The target is an ABM domain-containing protein.

Target sequence: MLTRVVRMTFQEDKVEEFLENFHANKEKIRNFPGCHHLELWQDENFKNIFMTYSFWDDEAALNQYRDSELFKSVWAVTKPLFAEKPSAFSAKKMVELP

Starting nanobody binder, numbered sequentially rather than by an antibody scheme: EVQLLESGGGEVQPGGSLRLSCAASGFTVSSSDMSWYRQAPGKQREWVSIILKDGSTSYAESVKGRFTISRDNAKNTLYLQMSSLRAEDTAVYYCARRVYETEEDRVFGGKLYWGQGTLVTVKP

Structure prediction before any mutation:
């Protein structure tokens, strides 16, 4: 199980457009083969900073998503909204407590 | 100059076997995530298998247990051993190299570099 976090910083006047795009696509992303979890987080101090938190089977499943037409279409409308280049990392869950 | 040259395709009967090769130049195959994709007539290109830099492998569900990806670092070559072939495996098979050059590439999946492809035909 691969944990993935993506951090995005949007132009302040583009936040609502991003949220509309995310809302329109969130179920398609969540139900993409190999996806097991999806959350959207907003930074408490910088309201134009958002993170997605998701679980994938493995790097191959994540790459299938990133190579998909769904991913390409979502990011074609999202990339112009960034104020800064986004970042991401993948991690392995080592410990989980109840 | 980076090049990927696939070979080993051909006609085979159902249940048969083939080994595809992808000779790489301009980089070391163990330095990149390397994969196989295939494209059947009239279909979109689909992922088949990957071998990561650390040597770990993964397979599409449709080929698990029948296909094995491997590499030979001395020959700088990626392989796909195919067995128990079926009619639905008929496709052009592509070797692919995924390259992460920037931090943005970690978001978007980097760049895929493709070979020319090799045709596999499983006769009915």
């Amino acid at each position: 199980m691969l944990t993935r976090v993506v951090r995005m910083t949007f132009q302040e006047d583009k936040v609502e457009e991003f949220l509309e795009n995310f809302h329109a696509n969130k179920e398609k992303i969540r139900n993409f083969p190999g996806c097991h979890h999806l959350e959207l987080w907003q930074d408490e101090n910088f309201k134009n900073i958002f993170m997605t938190y998701s679980f994938w089977d493995d790097e191959a499943a994540l790459n299938q998503y990133r190579d998909s037409e769904l991913f390409k279409s979502v990011w074609a409308v999202t990339k112009p909204l960034f104020a800064e280049k986004p970042s991401a990392f993948s991690a392995k869950k080592m410990v989980e407590l109840p | 100059e980076v090049q990927l040259l696939e070979s080993g395709g051909g006609e085979v009967q159902p249940g048969g076997s083939l080994r595809l090769s992808c000779a790489a130049s301009g980089f070391t195959v163990s330095s990149s995530d390397m994969s196989w994709y295939r494209q059947a007539p009239g279909k979109q290109r689909e992922w088949v298998s990957i071998i990561l830099k650390d040597g770990s492998t993964s397979y599409a569900e449709s080929v698990k247990g029948r296909f094995t990806i491997s590499r030979d670092n001395a020959k700088n070559t990626l392989y796909l051993q195919m067995s128990s072939l079926r009619a639905e495996d008929t496709a052009v098979y592509y070797c692919a190299r995924r390259v992460y050059e920037t931090e943005e590439d970690r978001v978007f999946g980097g760049k895929l570099y493709w070979g020319q492809g090799t045709l596999v035909t499983v006769k009915p």

Every structure and binding change described here is a model's prediction, not a measurement.

The binder's Leu112, in CDR3, only grazes the target's Asp67. Does L112I favour or disfavour binding?

Prediction: It favours binding, and this mutant becomes the working design. Ile112 makes the same faint contact with Asp67, but the binder's Val107 now rests against the target's Val6. The branching of isoleucine close to the backbone may help indirectly, by adjusting how the loop sits.

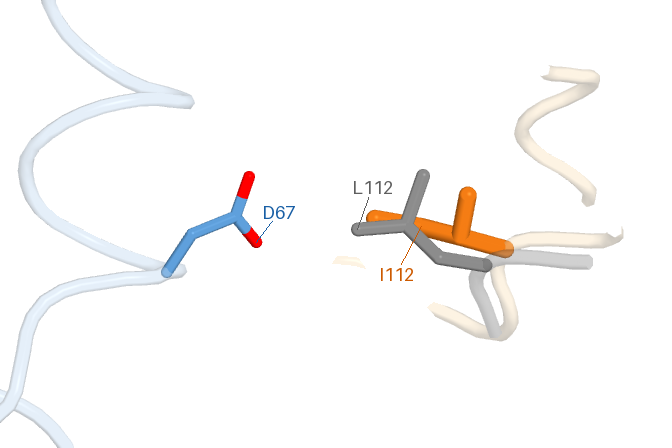
L112I beside the target's Asp67, with the old side chain in gray, the new one in orange and the target in blue. The close-ups each come from a single predicted structure, whose polar contacts are dashed; some don't hold up in repeat predictions, and the text doesn't count them.

The binder's Ser58, in CDR2, hydrogen-bonds to the target's Asp58, and its Gly109, in CDR3, brushes the target's Arg66. Would you expect S58T with G109S to loosen the binder's hold?

Prediction: Yes, it loosens greatly, and neither swap is kept. The model cannot place this mutant reliably on the target. Both swaps add bulk, and losing glycine also restricts the backbone, but their effects cannot be separated here.

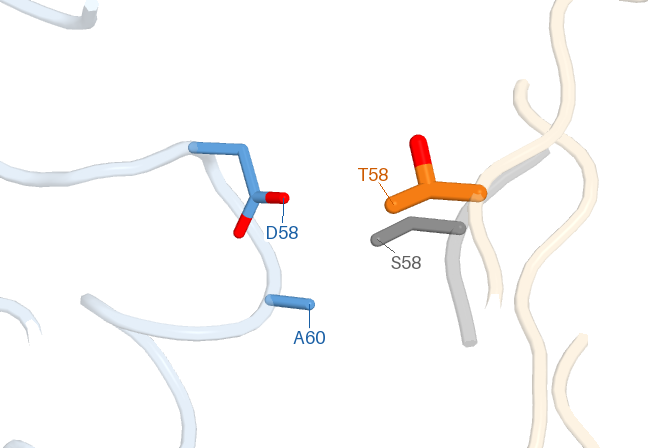
S58T with the target's Asp58 and Ala60.

In CDR3, the binder's Arg98 forms a salt bridge with the target's Asp67, lies against its Asn63 and sits near the like charge of its Arg66. The binder's Ile112 grazes Asp67. Does the mutant with R98L and I112L hold on more tightly?

Prediction: Seemingly not; its grip loosens sharply, and the working design stands. No dependable binding arrangement emerges. Since I112L only restores the starting residue, loss of the salt bridge is a plausible cause, although this pair does not isolate it.

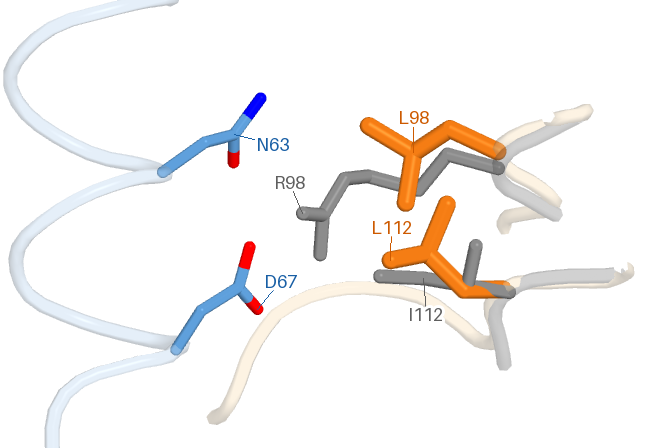
R98L and I112L, overlaid on the earlier design's pose, with the target's Asn63 and Asp67.

The binder's Gly109 has no side chain and makes only glancing contact with the target's Arg66. Does G109E favour or disfavour binding?

Prediction: It disfavours binding and is dropped. Glu109 merely skims the target's Arg66 and Phe71, forming no salt bridge. The binder gains hydrogen bonds from Tyr100 to the target's Asn63 and from the Phe108 backbone to Arg66. However, its Trp47, Ser58 and Val107 lose their contacts with the target's Ala60, Asp58 and Val6, respectively. Making room for a side chain appears to shift the wider interface.

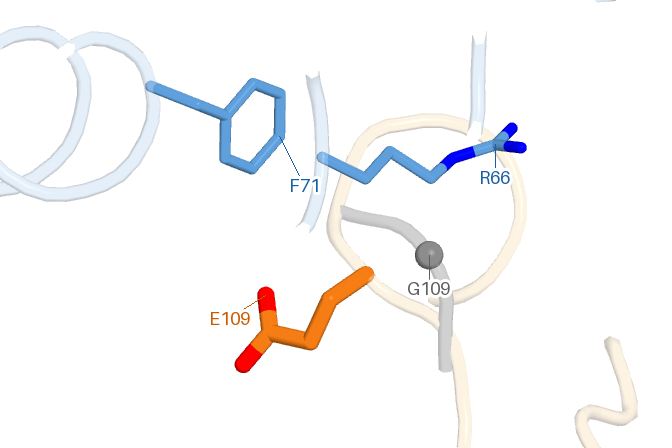
G109E with the target's Arg66 and Phe71.

The binder's Arg106, in CDR3, hydrogen-bonds through its backbone to the target's Arg4 and Arg66. Would you expect R106S to loosen the hold?

Prediction: Yes, it loosens, so the working design is unchanged. Ser106 keeps those bonds and adds one to the backbone of the target's Ala88. Next door, though, the binder's Val107 loses its backbone bond to Arg4 and its contact with the target's Val6. A longer side chain at 106 may help keep this neighbour seated.

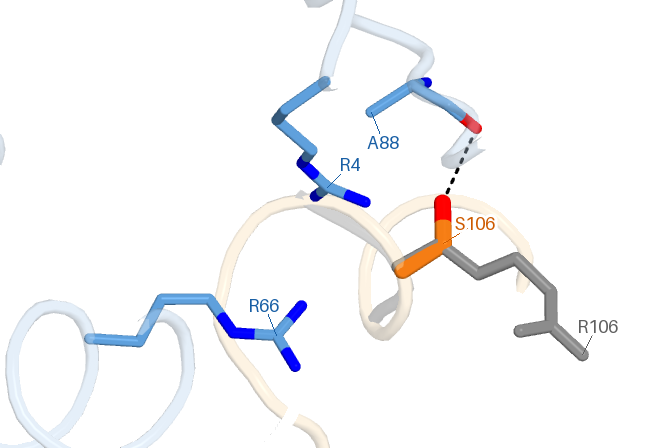
R106S with the target's Arg4, Arg66 and Ala88.

The binder's Arg98 lies against the target's Asn63 and pairs with its Asp67. Does the R98Y mutant hold on more tightly?

Prediction: Seemingly not; its grip is far weaker, and the swap is discarded. The model finds no convincing way to dock it. Tyrosine is large and can donate a hydrogen bond, but a rigid, neutral ring is probably a poor substitute for a flexible, positive partner to aspartate.

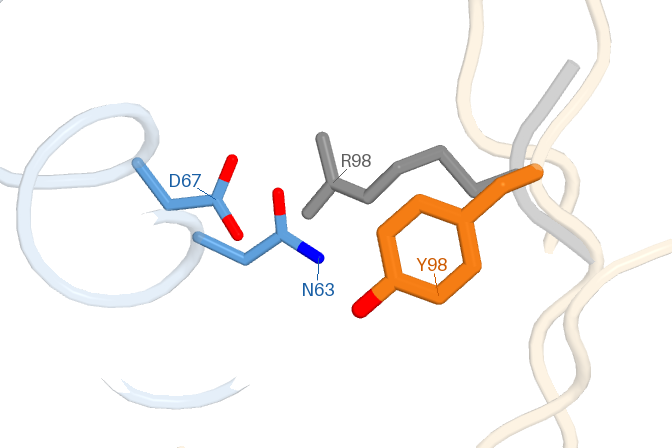
R98Y, overlaid on the earlier design's pose, with the target's Asn63 and Asp67.

The binder's Gly109 sits just within reach of the target's Arg66. Does G109Y favour or disfavour binding?

Prediction: It strongly disfavours binding, and glycine stays. The mutant's placement is too uncertain for contacts to be read. The ring may not fit here, or the loop may need a backbone shape that glycine adopts most easily.

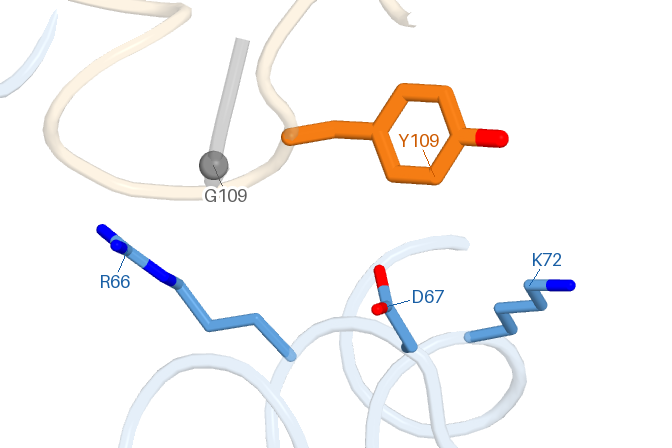
G109Y with the target's Arg66, Asp67 and Lys72.

The binder's Asp33, in CDR1, lies near another negative charge, the target's Glu59. The binder's Arg106 bonds through its backbone to the target's Arg4 and Arg66. Would you expect D33Q with R106L to loosen the hold?

Prediction: No, it tightens, and both swaps enter the working design. Gln33 rests against Glu59 and hydrogen-bonds to both it and the target's Asn63. Leu106 keeps the backbone bonds and adds packing against the target's Ala88. The first swap plausibly trades repulsion for hydrogen bonding, while the second removes a positive charge from an arginine-rich neighbourhood. Either or both could account for the gain.

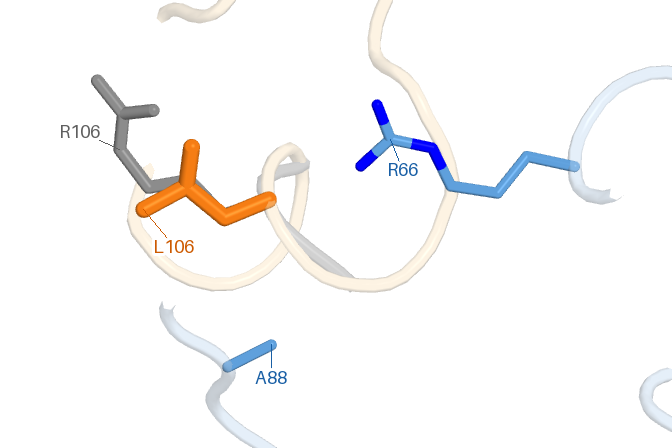
R106L with the target's Arg66 and Ala88.

The binder's Leu106 now touches the target's Ala88, with its backbone bonded to the target's Arg4 and Arg66. Does the L106S mutant hold on more tightly?

Prediction: Seemingly not; its grip loosens a great deal, and leucine is retained. Ser106 preserves its own backbone bonds but gives up the packing on Ala88, and the binder's Val107 again loses its backbone bond to Arg4. Serine has now disturbed the same neighbour in place of both arginine and leucine, suggesting that it is too small to support this stretch of loop.

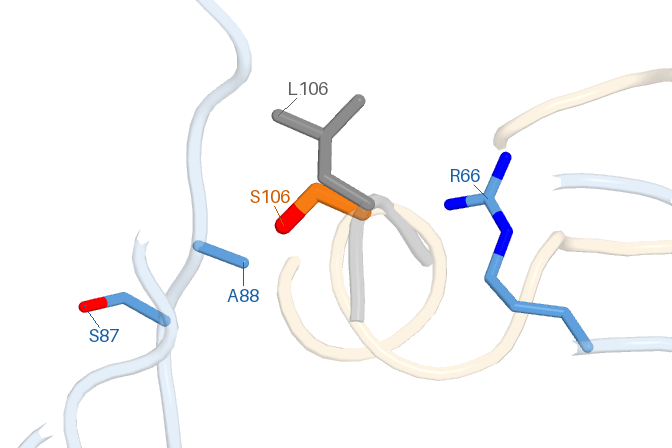
L106S with the target's Arg66, Ser87 and Ala88.

The binder's Glu104, in CDR3, lies against the target's Lys85. Does E104R favour or disfavour binding?

Prediction: It heavily disfavours binding and is not carried forward. Arg104 still touches Lys85, but it brings a positive charge close to the target's Lys79. Repulsion is the likely reason, since a patch with these two lysines should suit an acidic side chain better than a basic one.

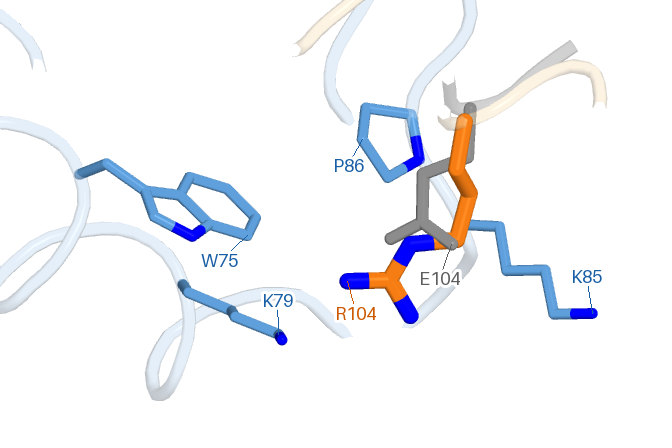
E104R with the target's Trp75, Lys79, Lys85 and Pro86.

The binder's Gln33 hydrogen-bonds to the target's Glu59 and Asn63. Its Leu106 meets the target's Ala88 and makes backbone bonds to the target's Arg4 and Arg66. Would you expect Q33Y with L106E to loosen the hold?

Prediction: Yes, it loosens severely, and both swaps are set aside. The model yields no trustworthy complex. Tyrosine may be unable to reproduce glutamine's hydrogen bonds, and glutamate may suit the nonpolar Ala88 contact poorly despite the arginines nearby. Neither swap can be singled out.

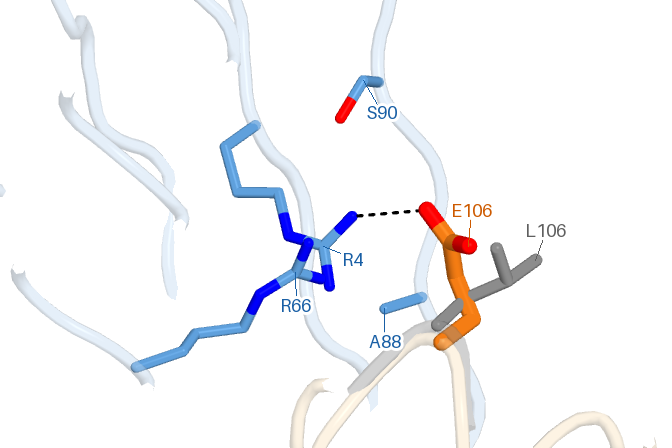
L106E with the target's Arg4, Arg66, Ala88 and Ser90.

In the working design, the binder's Arg98 hydrogen-bonds to the target's Asn63 as well as bridging to its Asp67. Does the R98T mutant hold on more tightly?

Prediction: Seemingly not; its grip is much looser, so arginine remains. The binder's position on the target becomes uncertain. Threonine is short and uncharged, so it cannot form the salt bridge and probably cannot reach the same partners.

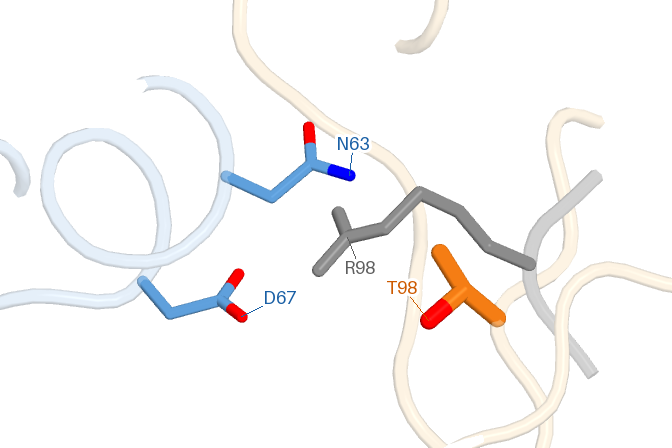
R98T with the target's Asn63 and Asp67.

Two of the binder's CDR3 residues make only marginal contact, Asp105 with the target's Arg66 and Ile112 with the target's Asp67. Does D105E with I112T favour or disfavour binding?

Prediction: The pair disfavours binding by a wide margin, leaving the working design as it was. No reliable complex is found, and the faint original contacts do not explain so large a loss. One or both residues may help shape the loop.

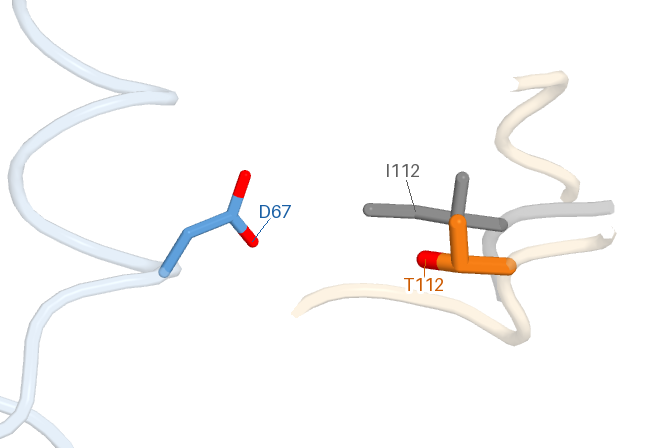
I112T with the target's Asp67.

The binder's Arg98 offers a positive charge to the target's Asp67 and a hydrogen bond to its Asn63. Would you expect R98K to loosen the hold?

Prediction: Yes, it loosens drastically, and the swap is rejected. Even with the charge preserved, the model cannot settle on a bound arrangement. Lysine is shorter and lacks arginine's flat guanidinium group, so reach and the ability to bond in several directions probably matter along with charge.

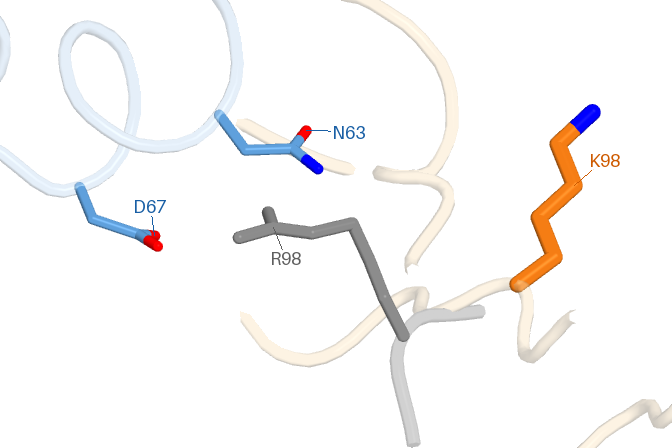
R98K with the target's Asn63 and Asp67.

The binder's Gly109 lies beside its Phe108 and lightly touches the target's Arg66. Does the G109W mutant hold on more tightly?

Prediction: Seemingly not; its grip weakens greatly, and the working design keeps glycine. There is no credible placement to inspect. With glutamate, tyrosine and tryptophan each faring worse, this position appears to need glycine's small size or its backbone freedom.

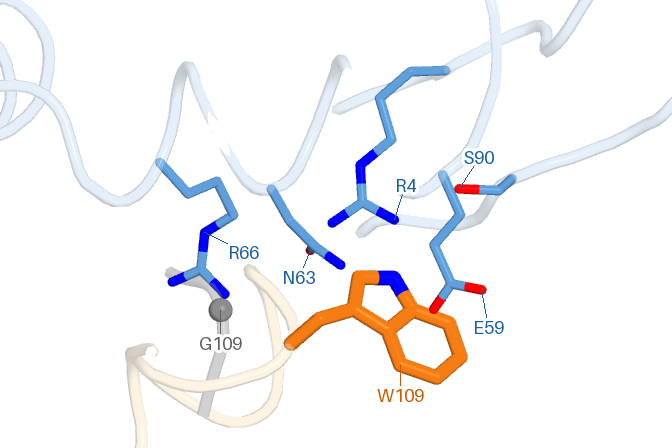
G109W with the target's Arg4, Glu59, Asn63, Arg66 and Ser90.

The binder's Ser58 makes a hydrogen bond to the target's Asp58. Does S58R favour or disfavour binding?

Prediction: It disfavours binding, so serine stays. Arg58 forms salt bridges with the target's Asp57 and Asp58 and lies against its Asp58 and Ala60. These contacts look attractive and do not explain the result. The cost of immobilising a long, charged side chain and stripping away its water may outweigh them.

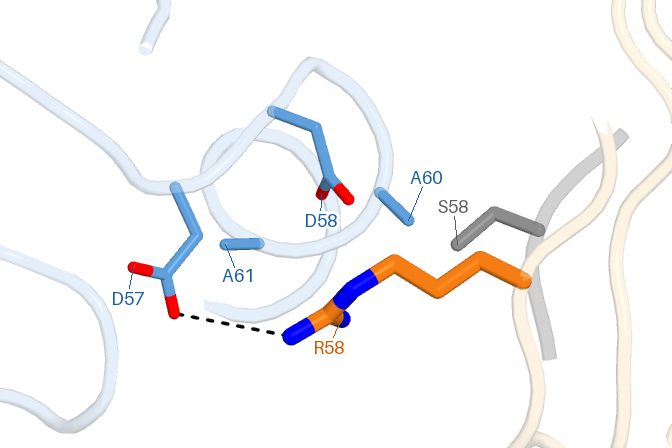
S58R with the target's Asp57, Asp58, Ala60 and Ala61.

The binder's Ile50, in CDR2, only just reaches the target's Ala60 and Asn63. Would you expect I50L to loosen the hold?

Prediction: No, it tightens, and the swap joins the working design. Leu50 nestles against the target's Glu59 and Ala60. Leucine is the same size as isoleucine but branches farther from the backbone, which seems to fit this helix surface better.

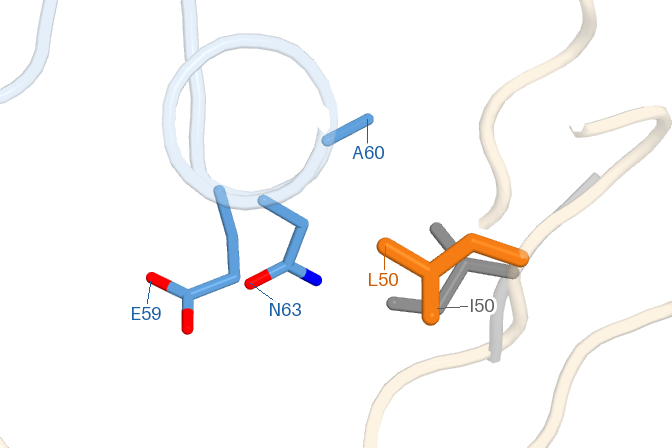
I50L with the target's Glu59, Ala60 and Asn63.

The best design overall carries D33Q, I50L, R106L and L112I. It is predicted to bind far better than the starting nanobody, and its interface is modelled with confidence.

Final sequence: EVQLLESGGGEVQPGGSLRLSCAASGFTVSSSQMSWYRQAPGKQREWVSLILKDGSTSYAESVKGRFTISRDNAKNTLYLQMSSLRAEDTAVYYCARRVYETEEDLVFGGKIYWGQGTLVTVKP

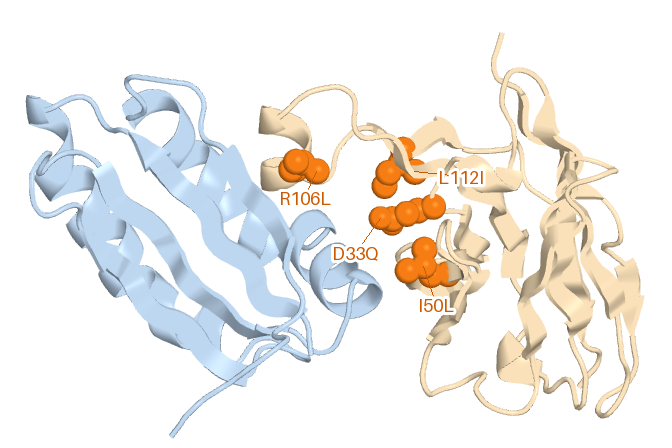
The whole final complex, with the target in pale blue, the binder in pale orange and the side chains changed from the start as orange spheres.

The predictions favour a binder that meets the target's helix from Glu59 to Asp67 with well-matched polar groups and close packing. On the binder, that means arginine at 98 for the salt bridge to Asp67, with Gln33 hydrogen-bonding to the target's Glu59 and Asn63, and Tyr100 to its Glu59 and Arg66. The binder's Trp47, Leu50 and Leu52 supply nonpolar surface against the same helix.

They also favour a hydrophobic run in CDR3, fastened by backbone hydrogen bonds to the target's Arg4 and Arg66. The binder's Leu106 covers the target's Ala88, its Val107 meets the target's Val6 and Pro86 to Ala88, and its Phe108 sits among the target's Phe71, Trp75, Lys79 and Pro86. Around this run, the preferred binder residues are glutamate at 104 near the target's lysines, glycine at 109 and isoleucine at 112.

The swaps to avoid in the binder, by these predictions, are replacing Arg98 even with lysine, adding a side chain at 109, shrinking 106 to serine, and placing arginine at 104 or 58. An added hydrogen bond or salt bridge does not guarantee better predicted binding, whereas a small change in hydrophobic shape, as at 50 and 112, can improve it.